# Tracing changes in a minibinder against an NlpC/P60 protein

The target was an NlpC/P60 domain-containing protein from Campylobacterales.

Target sequence: MKILKSFFFILALVSTLFEYLSAESSTNSNDALLSLAKSKLGSPYVYAKTGPNSFDCSGFVYYVFNKNNIQVPRTSIAQSKIGRKITRDKIKRGDLVFFDTSLKGHVNHSGIYLGNGKFIHASSGRANSVTISNIDGWYKDKFKWGINRK

Starting binder sequence: MTLDEQFEQQMHALKDAVDEERDALRKALGDAFDEAIEEAFLQRMSEVLRDSRERLKAELEENQ

Modelled complex:
């Protein structure tokens, strides 16, 4: 009885450690990608640029993901087609997010979800730079879907 | 509509119009639309977008 109880206790500790190590590894991957993205806050928006010091919307996404060895295409509409579409309520930190800002029926804008209703993107709006915006403000009725690039 | 929202809407619309013009030029020129022409177009359109943005900013902020 004592030996069996010790065995179950050791199994529980190993399972907990495995979950911790798995979560830490996943968090570190997203941390590197999001750390690079945040390091570009304030970089100017410039049409058709892909970095390292200025970006358009899809050029920013292209730069951040490719620097993290995750290939994505250059345009926002092509980026929006590279994986399974994820609804607003299921997007997670590090997912791509896509918008139709002109309400013309197709994707024309992209960014990276930060969690808590926020995303980072190169905006041609008032910020004219890489900035953080609320997905549930002006962008709410323009949101199309998210994509996890894993 | 707020000032920030007016900016977002007008600048996104202008960018979409620039993309449409680029695509039209590429279609009209075919293989003649080379890297040099594309670079010149992109540089000119970046200037137009910047200048249009400055005029919009002045107009919207003056009407505050």
């Amino acid at each position: 009885m004592k030996i069996l109880k010790s065995f179950f206790f050791i199994l529980a500790l190993v399972s907990t450690l495995f979950e911790y190590l798995s979560a830490e590894s996943s968090t570190n991957s997203n941390d590197a990608l999001l750390s690079l993205a945040k390091s570009k806050l304030g970089s100017p928006y410039v049409y058709a640029k892909t970095g390292p010091n200025s970006f358009d919307c899809s050029g920013f996404v292209y730069y951040v993901f490719n620097k993290n060895n995750i290939q994505v295409p250059r345009t926002s509409i092509a980026q929006s087609k590279i994986g399974r579409k994820i609804t607003r309520d299921k997007i997670k930190r590090g997912d791509l997010v896509f918008f139709d800002t002109s309400l013309k029926g197709h994707v024309n804008h992209s960014g990276i979800y930060l969690g808590n209703g926020k995303f980072i993107h190169a905006s041609s709006g008032r910020a004219n730079s890489v900035t953080i915006s609320n997905i549930d403000g002006w962008y709410k009725d323009k949101f199309k879907w998210g994509i996890n690039r894993k | 509509m707020t000032l920030d929202e007016q900016f977002e809407q007008q600048m996104h619309a202008l960018k979409d119009a620039v993309d449409e013009e680029r695509d039209a030029l590429r279609k009209a020129l075919g293989d003649a639309f080379d890297e040099a022409i594309e670079e010149a177009f992109l540089q000119r359109m970046s200037e137009v977008l910047r200048d249009s943005r400055e005029r919009l900013k002045a107009e919207l902020e003056e009407n505050q």

All structures and binding outcomes here were predicted by a computer model, and none was measured.

## E20K/L49I

The E20K/L49I mutant ranked about level with the starting design, which remained the parent, the running best from which each mutant was made. Binder E20 had formed a salt bridge with target K104, whereas K20 found no lasting partner. I49 lay against target Y47, as L49 had. The salt bridge therefore seemed dispensable, although contacts gained elsewhere, including a hydrogen bond from binder H12 to target Y139, may have offset its loss.

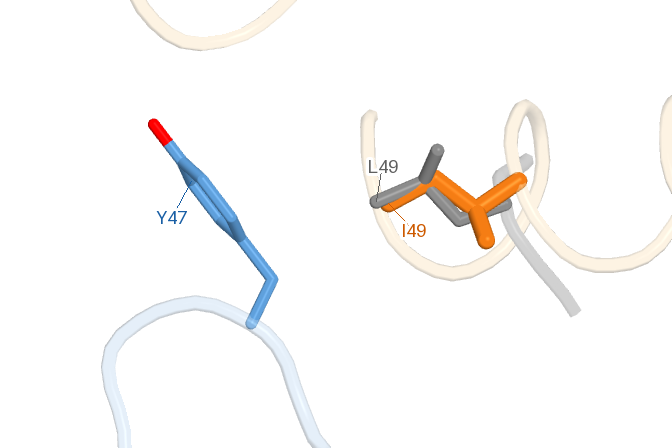
L49I beside target Y47, with the old side chain in gray, the new one in orange and the target in blue. Dashes in these pictures mark polar contacts in a single prediction; the text counts only contacts that most of the models share.

## E8D/L42Q

E8D/L42Q ranked far lower than the parent and was dropped. Binder E8, in the first helix, had hydrogen-bonded to target S123 and Y139, while L42, in the second, rested on target Y47 and A48. The model could not place the mutant reliably. The shorter aspartate may have fallen short of those hydroxyls, and polar glutamine may have suited a nonpolar contact poorly.

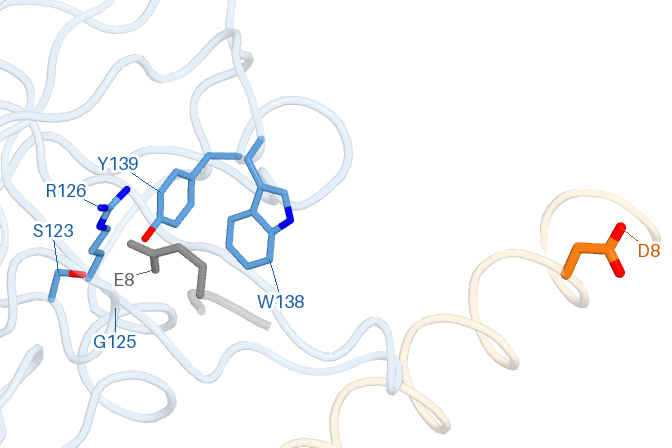
E8D laid onto the parent's pose, among target S123, G125, R126, W138 and Y139.

## D19E

D19E made essentially no difference by the score and was not kept. Binder D19 had both hydrogen-bonded to target Y47 and packed against it, and E19 retained only the hydrogen bond. Binder K15 meanwhile shifted from target Y47 to Y45 and S124. Position 19 apparently had room for a carboxylate on a longer side chain.

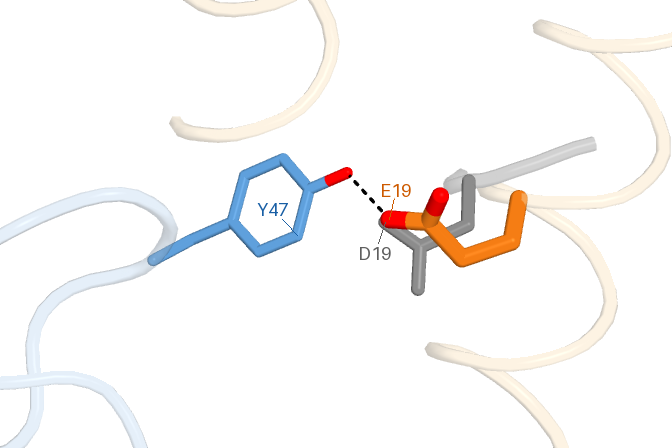
D19E next to target Y47.

## E8W/L42W

With E8W/L42W, the design was far less likely to bind, by the model, and the parent stayed. No dependable bound arrangement emerged. Tryptophan lacks the carboxylate that binder E8 had offered target S123 and Y139, and its bulk may also have crowded target Y47 and A48, where binder L42 had sat.

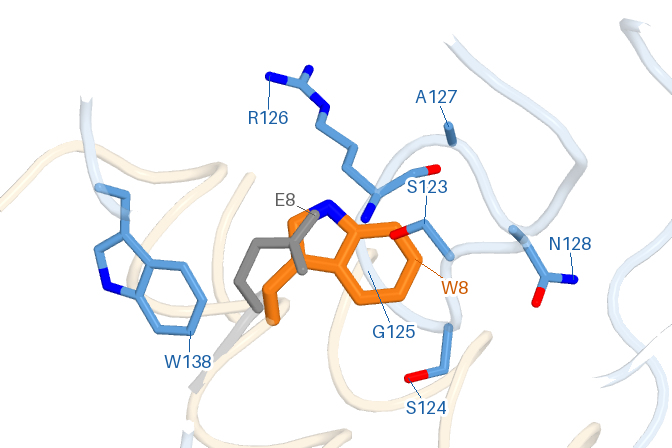
E8W superimposed on the parent's pose, with target S123 through N128 and W138.

## F7R/E61A

F7R/E61A underperformed by a wide margin in silico and was discarded. Binder F7 had lain against target G125 and R126, and binder E61 had formed a salt bridge with the same arginine. The mutant's placement was uncertain. Adding a positive charge near target R126 while removing a negative one could have caused repulsion, on top of losing the aromatic contact.

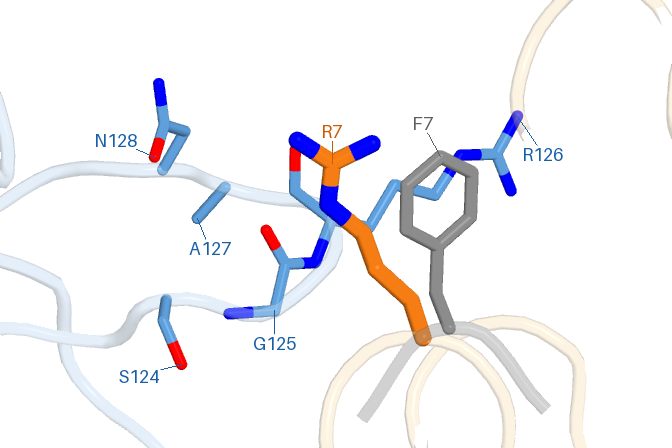
F7R laid onto the parent's pose, beside target S124, G125, R126, A127 and N128.

## H12L/S46V

H12L/S46V was computed to be unfavorable, so neither change was retained. Binder H12 had nestled among target T101, H109 and W138 and hydrogen-bonded to T101, whereas binder S46 only grazed target Y47. The new contacts could not be trusted. Leucine has neither histidine's flat ring nor its polar nitrogens, making H12L the likelier cause, though it was not tested alone.

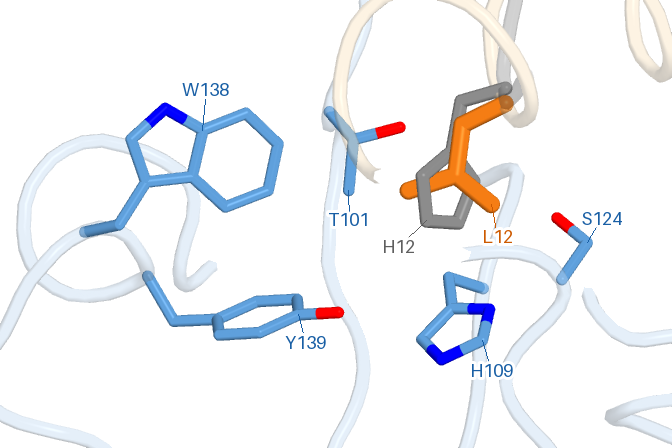
H12L among target T101, H109, S124, W138 and Y139.

## D16T/V18L

The D16T/V18L mutant was far inferior by the score and was set aside. Binder D16 had hydrogen-bonded to target S102 and N108, and binder V18 had touched target Y47. The model settled on no convincing complex. Neutral threonine may have failed to sustain the aspartate's bonds, or leucine may have fitted poorly against the tyrosine.

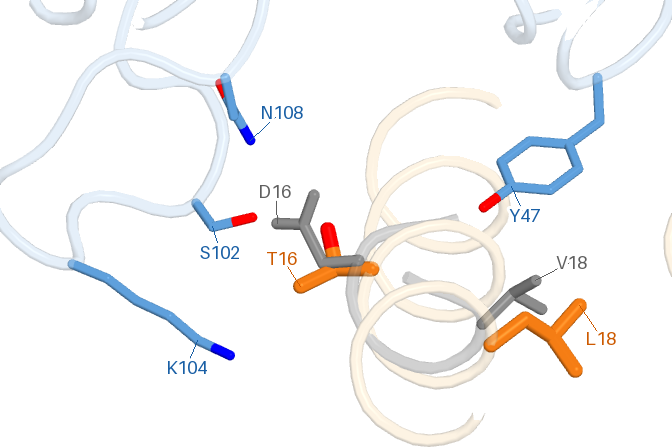
D16T/V18L overlaid on the parent's pose, with target Y47, S102, K104 and N108.

## E8H/M11L

E8H/M11L ranked much lower, leaving the parent in place. Its position on the target was unresolved. Histidine probably could not reproduce the bonds from binder E8 to target S123 and Y139. Branched leucine might also have disturbed the contact that flexible binder M11 had made with target S124.

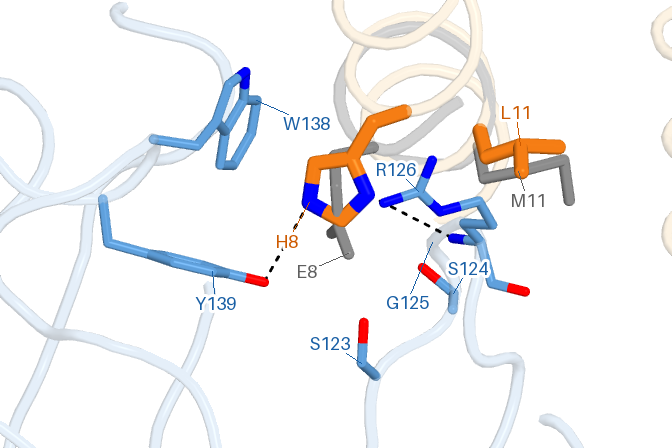
E8H/M11L with target S123, S124, G125, R126, W138 and Y139.

## E61Q

E61Q was computed to be roughly neutral and was not adopted. The salt bridge from binder E61 to target R126 disappeared, and Q61 made no persistent contact in its place. This single change suggested that the bridge contributed little. It also pointed toward F7R as the larger problem in F7R/E61A, although alanine and glutamine need not behave alike.

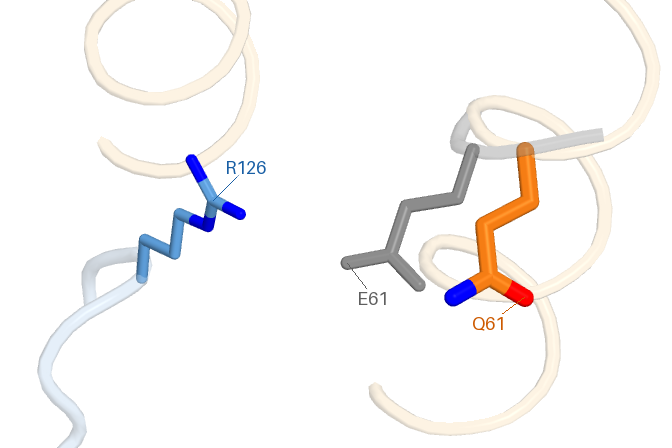
E61Q near target R126.

## D19L/R22L

For D19L/R22L, the model made binding far less likely, and the pair was rejected. Binder D19 had hydrogen-bonded to target Y47, which binder R22 merely brushed. The mutant could not be docked with any certainty. Leucine side chains cannot hydrogen-bond, and replacing both charges may also have removed a stabilizing attraction along the binder's own helix.

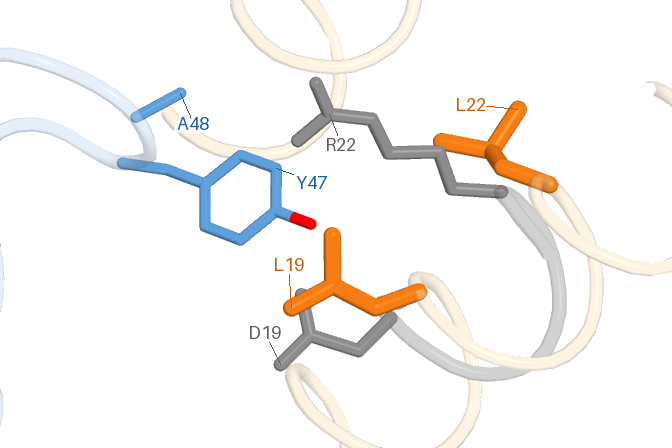
D19L/R22L placed on the parent's pose, beside target Y47 and A48.

## E5M/A13E

E5M/A13E underperformed the parent in silico and went no further. Binder E5 had leaned on target W138, and binder A13 had scarcely reached target S102. With the mutant's binding mode in doubt, the contacts did not explain the decline. One possibility was that glutamate was too long for the space at position 13.

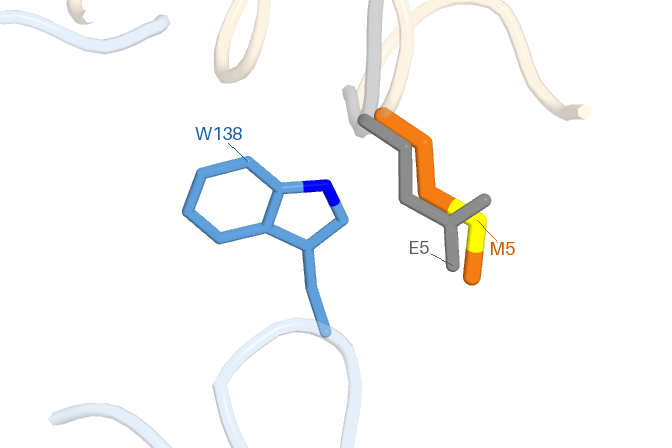
E5M beside target W138.

## K15R/L42I

K15R/L42I ranked higher and became the parent. Binder K15 had rested against target Y47, while R15 instead hydrogen-bonded to target H109 and the backbone of N108. Binder I42 preserved the packing against target Y47 and A48, and binder H12 gained a hydrogen bond to target Y139.

Arginine's broad guanidinium group can donate hydrogen bonds in several directions, which plausibly suited this polar site. Isoleucine might also have fitted better, however, so the gain belonged to the pair.

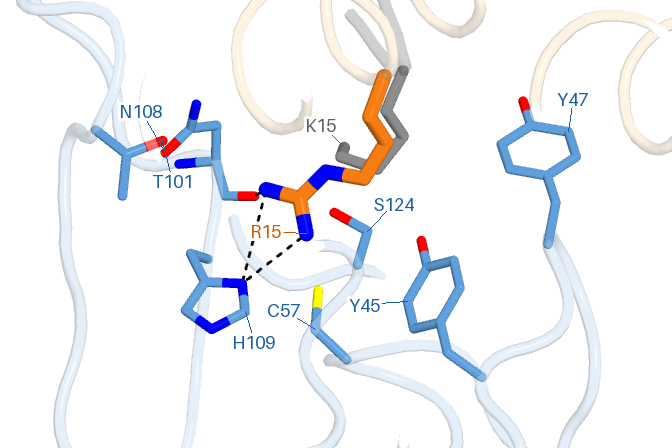
K15R among target Y45, Y47, C57, T101, N108, H109 and S124.

## L3Y/F7Y

L3Y/F7Y was inferior to the new parent by the score and was not kept. Binder Y3 still met target R126, and binder Y7 still lay against target G125 and R126, just as the old residues had. The contacts thus left the result unexplained, a reminder that side chains with the same neighbors are not necessarily equivalent.

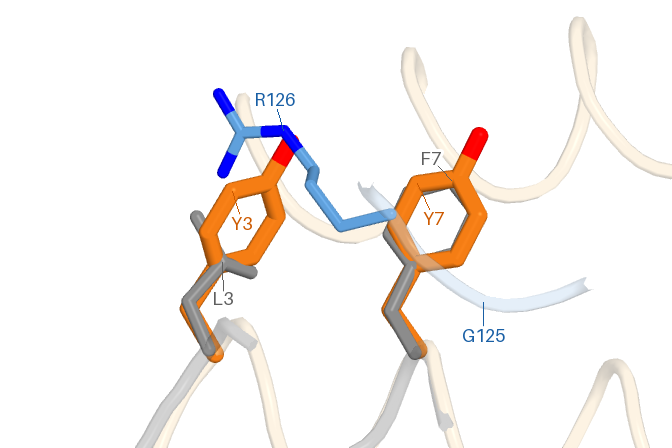
L3Y/F7Y beside target G125 and R126.

## E5I/E8Q

E5I/E8Q was computed to be strongly unfavorable, and the parent was retained. Both new side chains still touched target W138, but Q8 lacked the hydrogen bonds that binder E8 had made to target S123 and Y139. Binder H12 lost its bond to target Y139 too.

Glutamine is nearly the size of glutamate, so the lost bonds suggested a need for the charged carboxylate as well as its reach. A contribution from E5I could not be excluded.

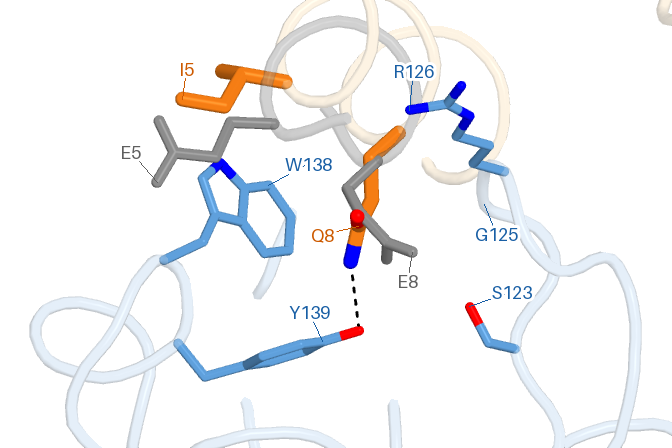
E5I/E8Q with target S123, G125, R126, W138 and Y139.

## S46N

S46N outperformed the parent in silico and was carried forward alongside K15R/L42I. Binder S46 had made only glancing contact with target Y47, whereas N46 packed against that residue and hydrogen-bonded to its backbone. Elsewhere, binder Q9 lost a contact with target W138.

Because this change came alone, the gain could be assigned to it. The longer asparagine probably spanned a gap that serine could not, bringing its amide within reach of the target's main chain.

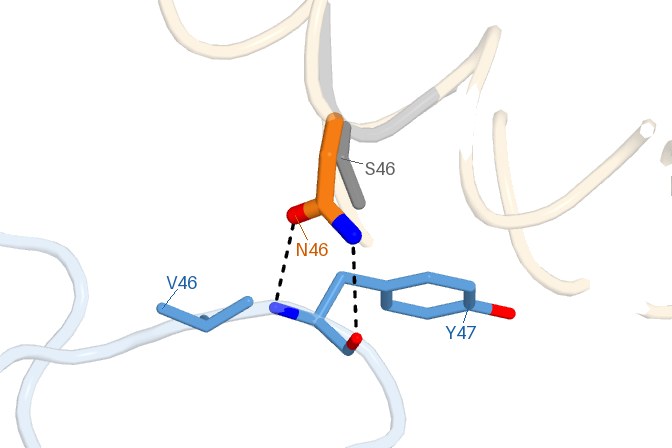
S46N next to target V46 and Y47.

## A13D/V18I

The A13D/V18I mutant was more likely to bind, by the model, and took over as the parent. Binder D13 hydrogen-bonded to target S102, which alanine had hardly touched, and binder I18 kept valine's contact with target Y47. Binder Q9 gained a hydrogen bond to the backbone of target T101 and regained its contact with W138, while binder H12 lost its bond to target T101.

A short acid may have suited position 13, and isoleucine added bulk at 18 while keeping valine's branching near the backbone. Glutamate and leucine at these respective positions had appeared in lower-ranked mutants, hinting that shape mattered, but none of these changes was isolated.

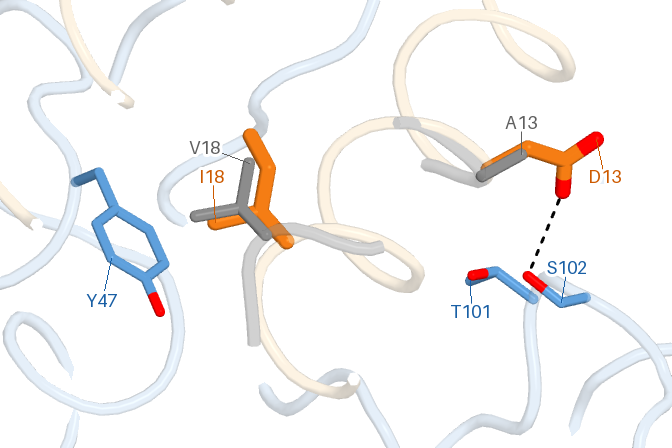
A13D/V18I with target Y47, T101 and S102.

## The final design: A13D/K15R/V18I/L42I/S46N

The best design overall combined A13D/K15R/V18I/L42I/S46N and ranked far higher than the start.

Final binder sequence: MTLDEQFEQQMHDLRDAIDEERDALRKALGDAFDEAIEEAFIQRMNEVLRDSRERLKAELEENQ

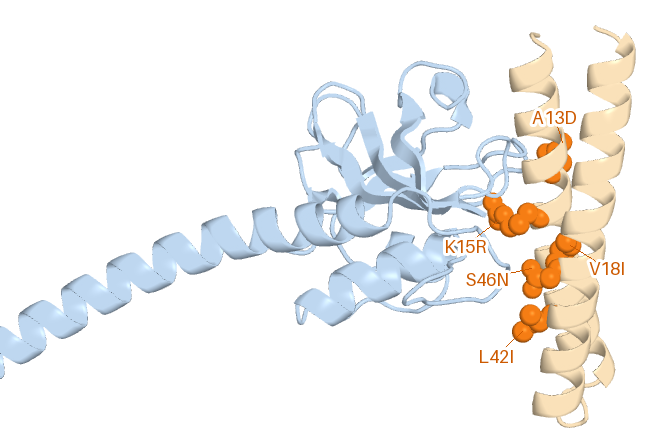
The whole final complex, with the target in pale blue, the binder in pale orange and the side chains that differ from the start as orange spheres.

## What this target wanted from a binder

Along the binder's first helix, the predictions favored well-placed polar groups. The clearest case was glutamate at 8, bonded to target S123 and Y139. Mutants with aspartate, tryptophan, histidine or glutamine there all ranked far lower, though each carried a second change. The favored design also kept histidine at 12 among target T101, H109 and W138, and aspartate at 16 bonded to target S102, H106 and N108. It added aspartate at 13 for target S102 and arginine at 15 for the backbone of target N108.

Around target Y47, the predictions favored a mix of packing and hydrogen bonding: isoleucine at binder positions 18 and 42, either acid at 19, and asparagine at 46. At the target's S124 to R126 loop, the best design retained binder F7 for packing, D4 for a salt bridge and R53 for bonds to the backbone, although the last two were never varied.

The paired changes, read cautiously, argued against losing the acids at binder positions 8, 16 and 19 or the histidine at 12. They also argued against arginine at 7, tyrosines at 3 and 7 together, and glutamine or tryptophan at 42. By contrast, the salt bridges from binder E20 and E61 appeared to matter little to predicted binding.